Target, the methylated-DNA--protein-cysteine methyltransferase of Thermococcus sibiricus: MISIKSFQIGEKEIVIAILFDKKIQGITFSFDGEQFLQERVNALVEHLTNRGVKVNLEERDSELPALVYKILIGEIRNQDGLEYLSFEGTTPFEKKVYETLTKKVKRGEVITYGELAKMLRSSPRAIGGAMKRNPYPIIVPCHRVIASNNIGNYTPKREYKRFLLETEGVKTWTS

Starting binder, a nanobody (VHH) of 125 residues: DVQLVESGGGLVQPGGSLRLSCAASGFTFSTATMGWFRQAPGKEREFIGAIGSGRGFTYYADSEQGRFTISRDNSKNTLYLQMNSLRPEDTAVYYCAKLLNGYVSRNIEEDVDYWGQGTLVTVSS

The site on the target combined a helical face running from E34 to R51, the loop that follows it from G52 to E59, and the strand residues I2 and I4. In the starting design, the binder's CDR2 and nearby framework lay against the helix and strand and reached the end of the loop, while CDR3 ran along the loop and hydrogen-bonded to its backbone. Residues are numbered sequentially along each chain, without an antibody numbering scheme. All structures and binding outcomes here were computed, and none was measured.

Trial 1 made the replacement T31K in CDR1, where the threonine had no lasting contact with the target. For the binder carrying T31K, the predicted association was on par with that of the starting design, which was retained. The lysine found no steady partner either, which probably explains the tie. Elsewhere, binder Y59 and R106 picked up contacts around target T49 and N50, while Y59 left target N42 and binder G102 lost its backbone bond to target L57.

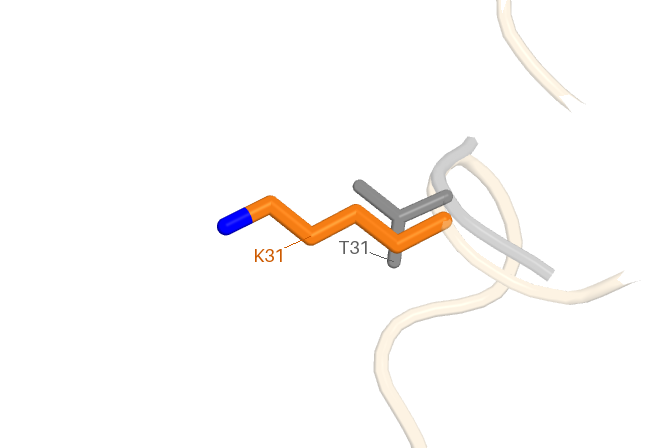
Binder T31K, with no target residue near enough to draw; close-ups show the old side chain in gray, the new one in orange and any target residues in blue. The close-ups each come from a single predicted structure, whose polar contacts are dashed; some don't hold up in repeat predictions, and the text doesn't count them.

Trial 2 tested S105Q in CDR3, where the serine rested against target K54. Against the target, the S105Q variant was predicted to perform slightly worse than the starting design, and it was set aside. The glutamine still lay against K54. Hydrogen bonds to target T49 and N50 appeared elsewhere, but binder S53 lost its bond to the backbone of target E59. These mixed changes gave no clear reason for the small decline.

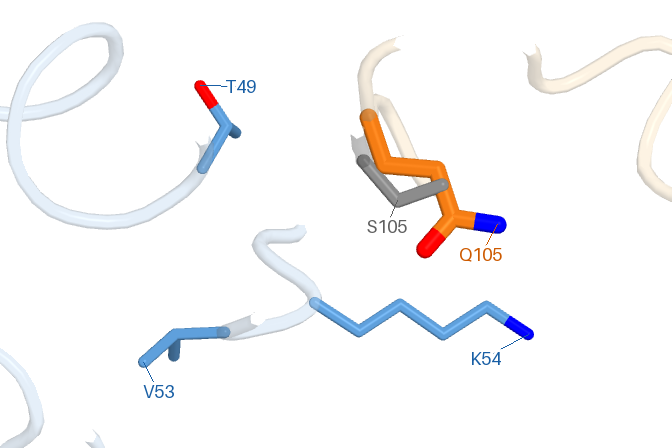
Binder S105Q beside target T49, V53 and K54.

Trial 3 introduced F57I in CDR2. The phenylalanine sat between strand and helix, touching target I2, I4, L37, Q38 and V41. F57I pushed predicted binding upward, and this variant became the best design so far. The isoleucine kept all of those neighbors except L37. This largely hydrophobic patch may accommodate a compact, branched side chain more comfortably than an aromatic ring, even though the ring reached further.

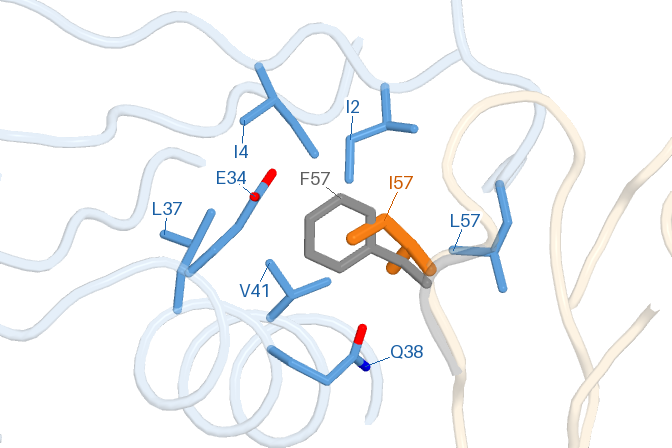
Binder F57I among target I2, I4, L37, Q38 and V41.

Trial 4 added T58Y in CDR2, where the threonine hydrogen-bonded to target Q38 through both backbone and side chain. For the binder carrying T58Y, the computed association was slightly disfavored relative to the best design so far, so the threonine stayed. The tyrosine leaned on Q38 without those bonds, and binder D62 moved off target E46. A bulky ring may be an awkward fit beside this polar part of the helix.

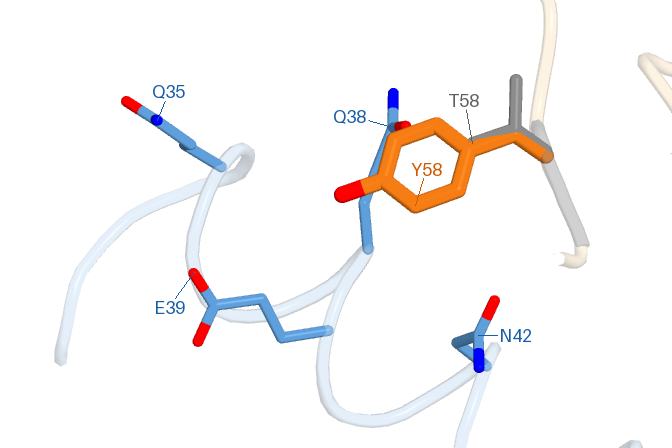
Binder T58Y with target Q35, Q38, E39 and N42.

Trial 5 tested R55L in CDR2. The arginine formed salt bridges with target E34 and E59, lay against target I4 and E59, and hydrogen-bonded to the backbone of I4, while its own backbone bonded to E59. The R55L variant was predicted to perform far worse against the target than the best design so far and was dropped. It could not be placed reliably on the target, so its contacts were unknown. Leucine has neither the charge nor the side-chain hydrogen-bond donors of arginine, and the likely cost was the loss of an anchor between the glutamates.

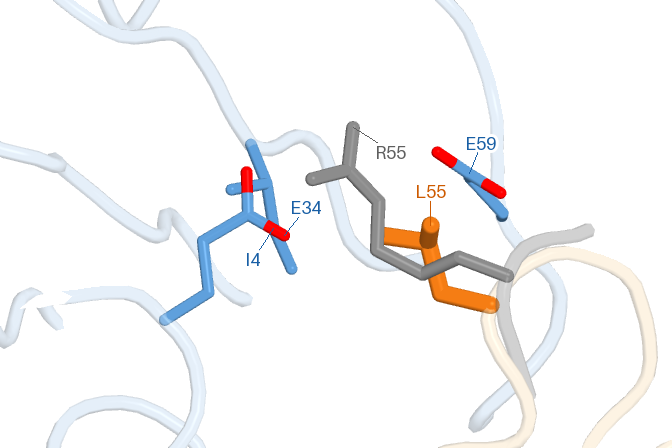
Binder R55L with target I4, E34 and E59.

Trial 6 made the replacement S53T in CDR2, where the serine hydrogen-bonded to the backbone of target E59. S53T moved modelled binding upward, and it joined F57I in the best design so far. The threonine preserved that bond, made contact with target E58 and paired its backbone with that of target L57. Threonine keeps the hydroxyl and adds a methyl group, which plausibly improved the fit and steadied CDR2 against the target loop.

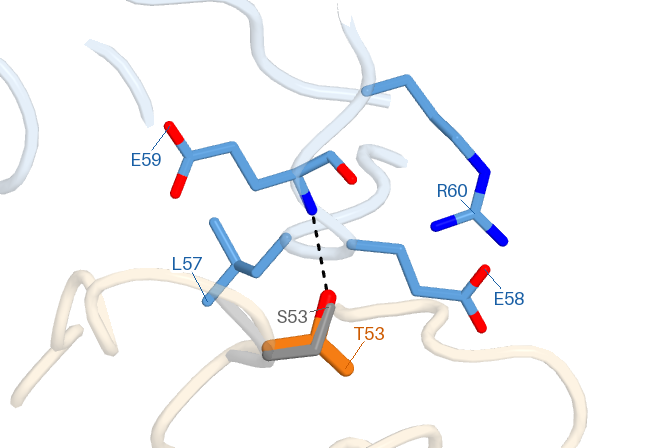
Binder S53T alongside target L57, E58, E59 and R60.

Trial 7 returned to T31K, now in the F57I/S53T background, where binder T31 still had no steady partner on the target. With T31K, the predicted association was on par with that of the best design so far, and the replacement was not kept. The lysine again made no lasting contact. Binder R106 gained a hydrogen bond to target N50, and binder T58 lost its bond to target Q38. In both backgrounds, position 31 appeared too remote for an added charge to matter.

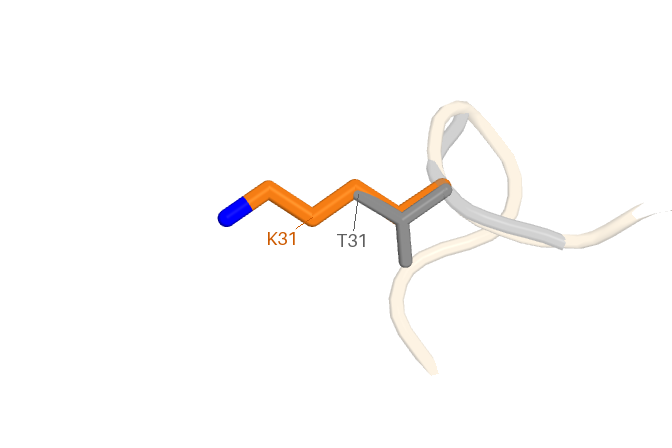
Binder T31K, with no target residue close enough to appear.

Trial 8 tested G54H in CDR2, at a glycine that only grazed target E59. Against the target, the G54H variant performed far worse in the predictions than the best design so far, and the glycine stayed. No dependable bound arrangement emerged. The glycine lay between binder T53 and R55, both of which held target E59, so a large side chain may have crowded that spot or disturbed a backbone shape that glycine adopts easily.

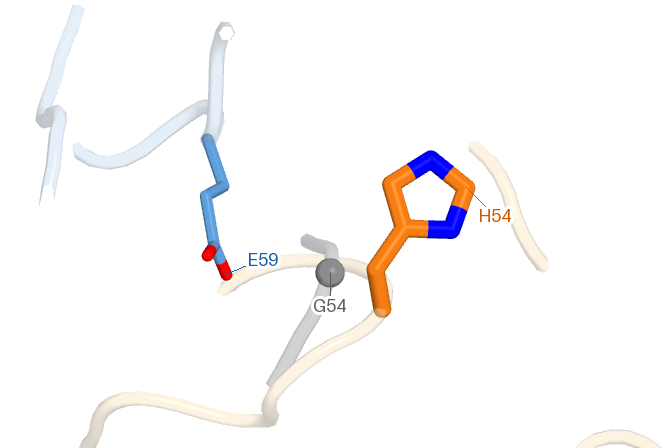
Binder G54H next to target E59.

Trial 9 introduced G102Y in CDR3, where the glycine lightly brushed target V55, N56 and L57. G102Y pushed predicted binding sharply downward from the best design so far and was discarded. The tyrosine settled against target K54, while its binder neighbor Y103 left target K54 and N56 for V45 and T49 on the helix. That shift suggested that CDR3 could not house the new ring while keeping its original seat on the loop.

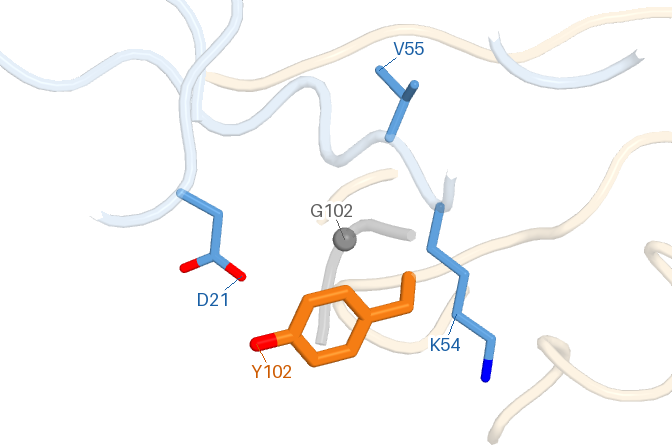
Binder G102Y with target D21, K54 and V55, the old binder overlaid on the new pose.

Trial 10 tested T58L, at the CDR2 threonine whose side chain hydrogen-bonded to target Q38. For the binder carrying T58L, the modelled association was probably disfavored relative to the best design so far, which stood. The leucine bonded to Q38 only through its backbone. Binder I57 also lost contact with Q38, and binder R55 lost its bond to the backbone of target I4. If the decline was real, it may have come from unsettling these neighbors.

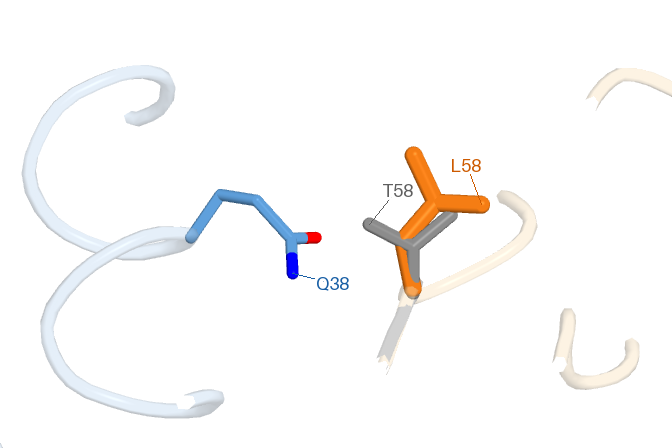
Binder T58L beside target Q38.

Trial 11 put T58Q at the same position, again replacing the hydroxyl that bonded to target Q38. The T58Q variant was predicted to perform on par with the best design so far, and the threonine was retained. Like leucine, the glutamine bonded to Q38 through its backbone. Binder T53 and R106 lost their bonds to the backbones of target L57 and N50, respectively. The tie implied that the threonine's side-chain bond was dispensable, and that a flexible polar residue suited this spot better than leucine or tyrosine.

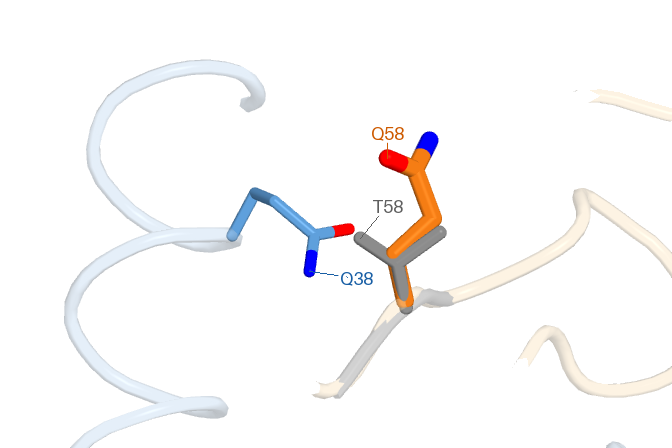
Binder T58Q beside target Q38.

Trial 12 made the replacement V104Y in CDR3. The valine paired its backbone with that of target V55 and nestled against target L57. V104Y drove computed binding far below that of the best design so far and was not carried forward. The variant had no trustworthy placement from which to read contacts. A tyrosine was probably too large for the space the valine filled, and making room could have broken the backbone pairing.

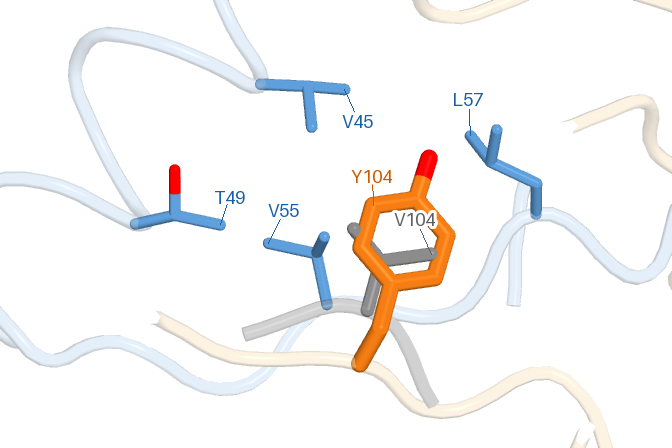
Binder V104Y among target V45, T49, V55 and L57.

Trial 13 tested Y103I in CDR3, where the tyrosine lay across target K54 and N56. For the binder carrying Y103I, the expected association was level with that of the best design so far, which remained unchanged. The isoleucine touched K54 but not N56, and binder V104 gained contact with target V55. The aromatic ring apparently offered little that a smaller side chain could not supply.

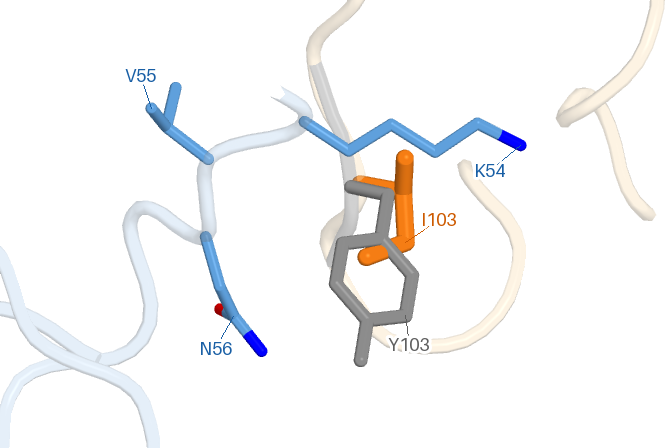
Binder Y103I with target K54, V55 and N56.

Trial 14 introduced D111E in CDR3, where the aspartate formed a salt bridge with target K54. Against the target, the D111E variant was predicted to perform better than the best design so far, and it was carried forward with F57I/S53T. The glutamate made the same salt bridge, so the contacts alone did not explain the gain. Its extra methylene may have let the carboxylate reach the lysine with less strain.

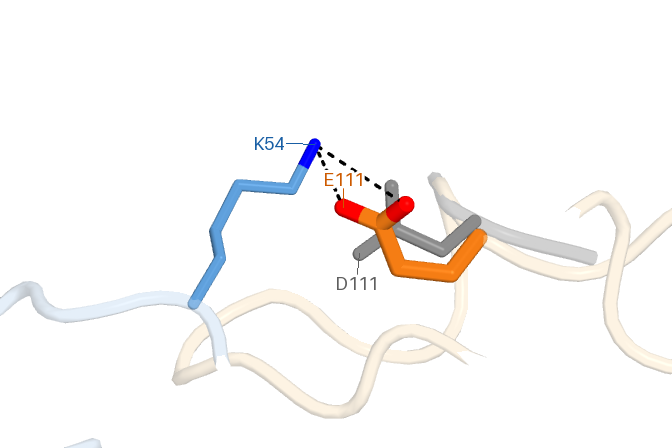
Binder D111E beside target K54.

Trial 15 tested Y103T, at a tyrosine that now touched target K54, V55 and N56. Basically, Y103T left predicted binding where it was for the best design so far, and the tyrosine stayed. The threonine touched only K54. Binder D62 came against target E46 and the backbone of binder G102 bonded to target E58, while binder R106 lost its bond to target N50. Together with the isoleucine result, this suggested that position 103 needed neither a ring nor a strongly hydrophobic side chain.

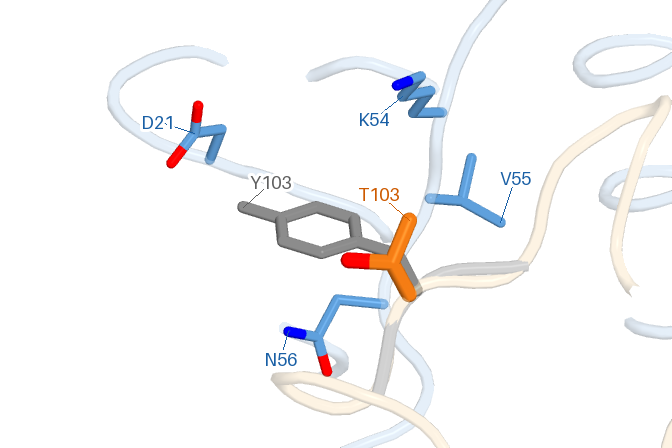
Binder Y103T with target D21, K54, V55 and N56.

Trial 16 made the replacement G102H, at a glycine whose backbone was now paired with that of target L57. With G102H, the predicted association was disfavored relative to the best design so far, and the glycine was kept. The histidine preserved the pairing and touched target E58, and other binder residues gained contacts with target T49 and L57. However, binder R55 and N101 lost hydrogen bonds to target I4 and N56, respectively, and binder Y59 came off target N42. As with tyrosine, though less severely, a ring here seemed to force adjustments across the interface.

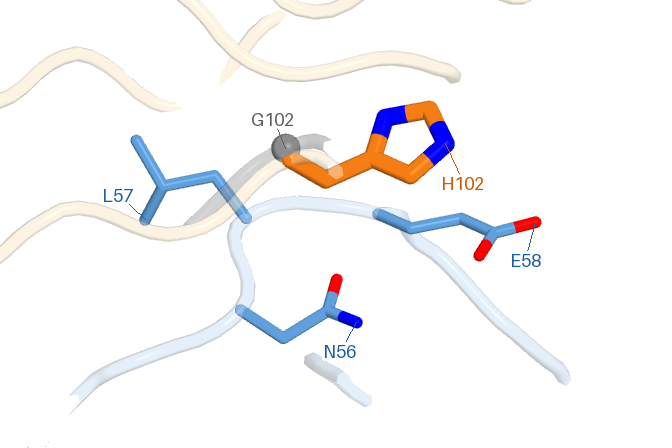
Binder G102H alongside target N56, L57 and E58.

Trial 17 tested R106D in CDR3. The arginine rested on target N50 and hydrogen-bonded to its backbone. The R106D variant was computed to perform worse against the target than the best design so far and was set aside. The aspartate only skimmed target T49 and G52, while binder D62 came against target E46. Backbone carbonyls at the end of a helix tend to suit a positive hydrogen-bond donor, so a short acid was probably mismatched in both reach and charge.

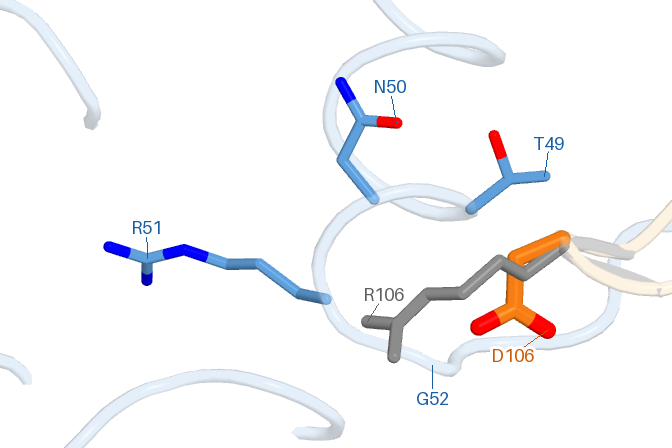
Binder R106D near target T49, N50, R51 and G52.

The best design overall carried S53T/F57I/D111E. It ranked far above the starting design in predicted binding, and its interface was modelled with confidence.

Its sequence: DVQLVESGGGLVQPGGSLRLSCAASGFTFSTATMGWFRQAPGKEREFIGAIGTGRGITYYADSEQGRFTISRDNSKNTLYLQMNSLRPEDTAVYYCAKLLNGYVSRNIEEEVDYWGQGTLVTVSS

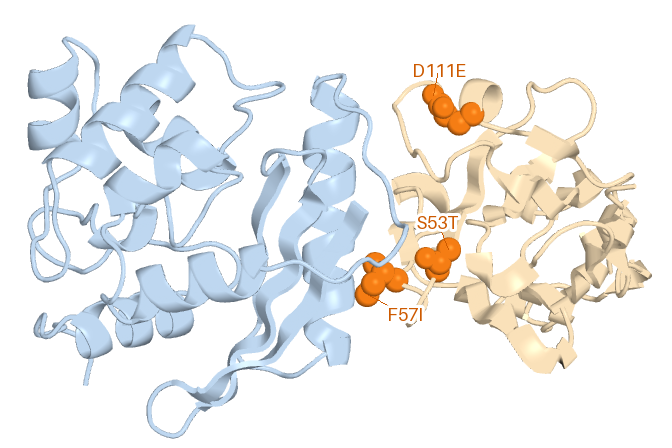
The whole final complex, with the target in pale blue, the binder in pale orange and the side chains of S53T/F57I/D111E as orange spheres.

For this target, the predictions favored a binder that held the helix and strand with CDR2 and followed the loop through backbone hydrogen bonds. In CDR2, that meant threonine at 53 against the target loop, arginine at 55 between target E34 and E59, and a compact hydrophobic residue, isoleucine, at 57 against target I2, I4 and V41. Binder Y59 and Y60 also contacted the helix but were never varied. In CDR3, the preferred residues were a small valine at 104 against target L57, arginine at 106 by target N50, and glutamate at 111 opposite target K54.

Binder position 31 tolerated lysine, 58 glutamine, and 103 isoleucine or threonine, all without predicted gain. The predictions weighed most heavily against leucine in place of binder R55 and against rings at binder G54, G102 or V104. They also disfavored an acid at 106, slightly disfavored tyrosine at 58 and glutamine at 105, and probably disfavored leucine at 58. Overall, they favored modest changes of shape or reach that preserved the chemistry of an existing contact.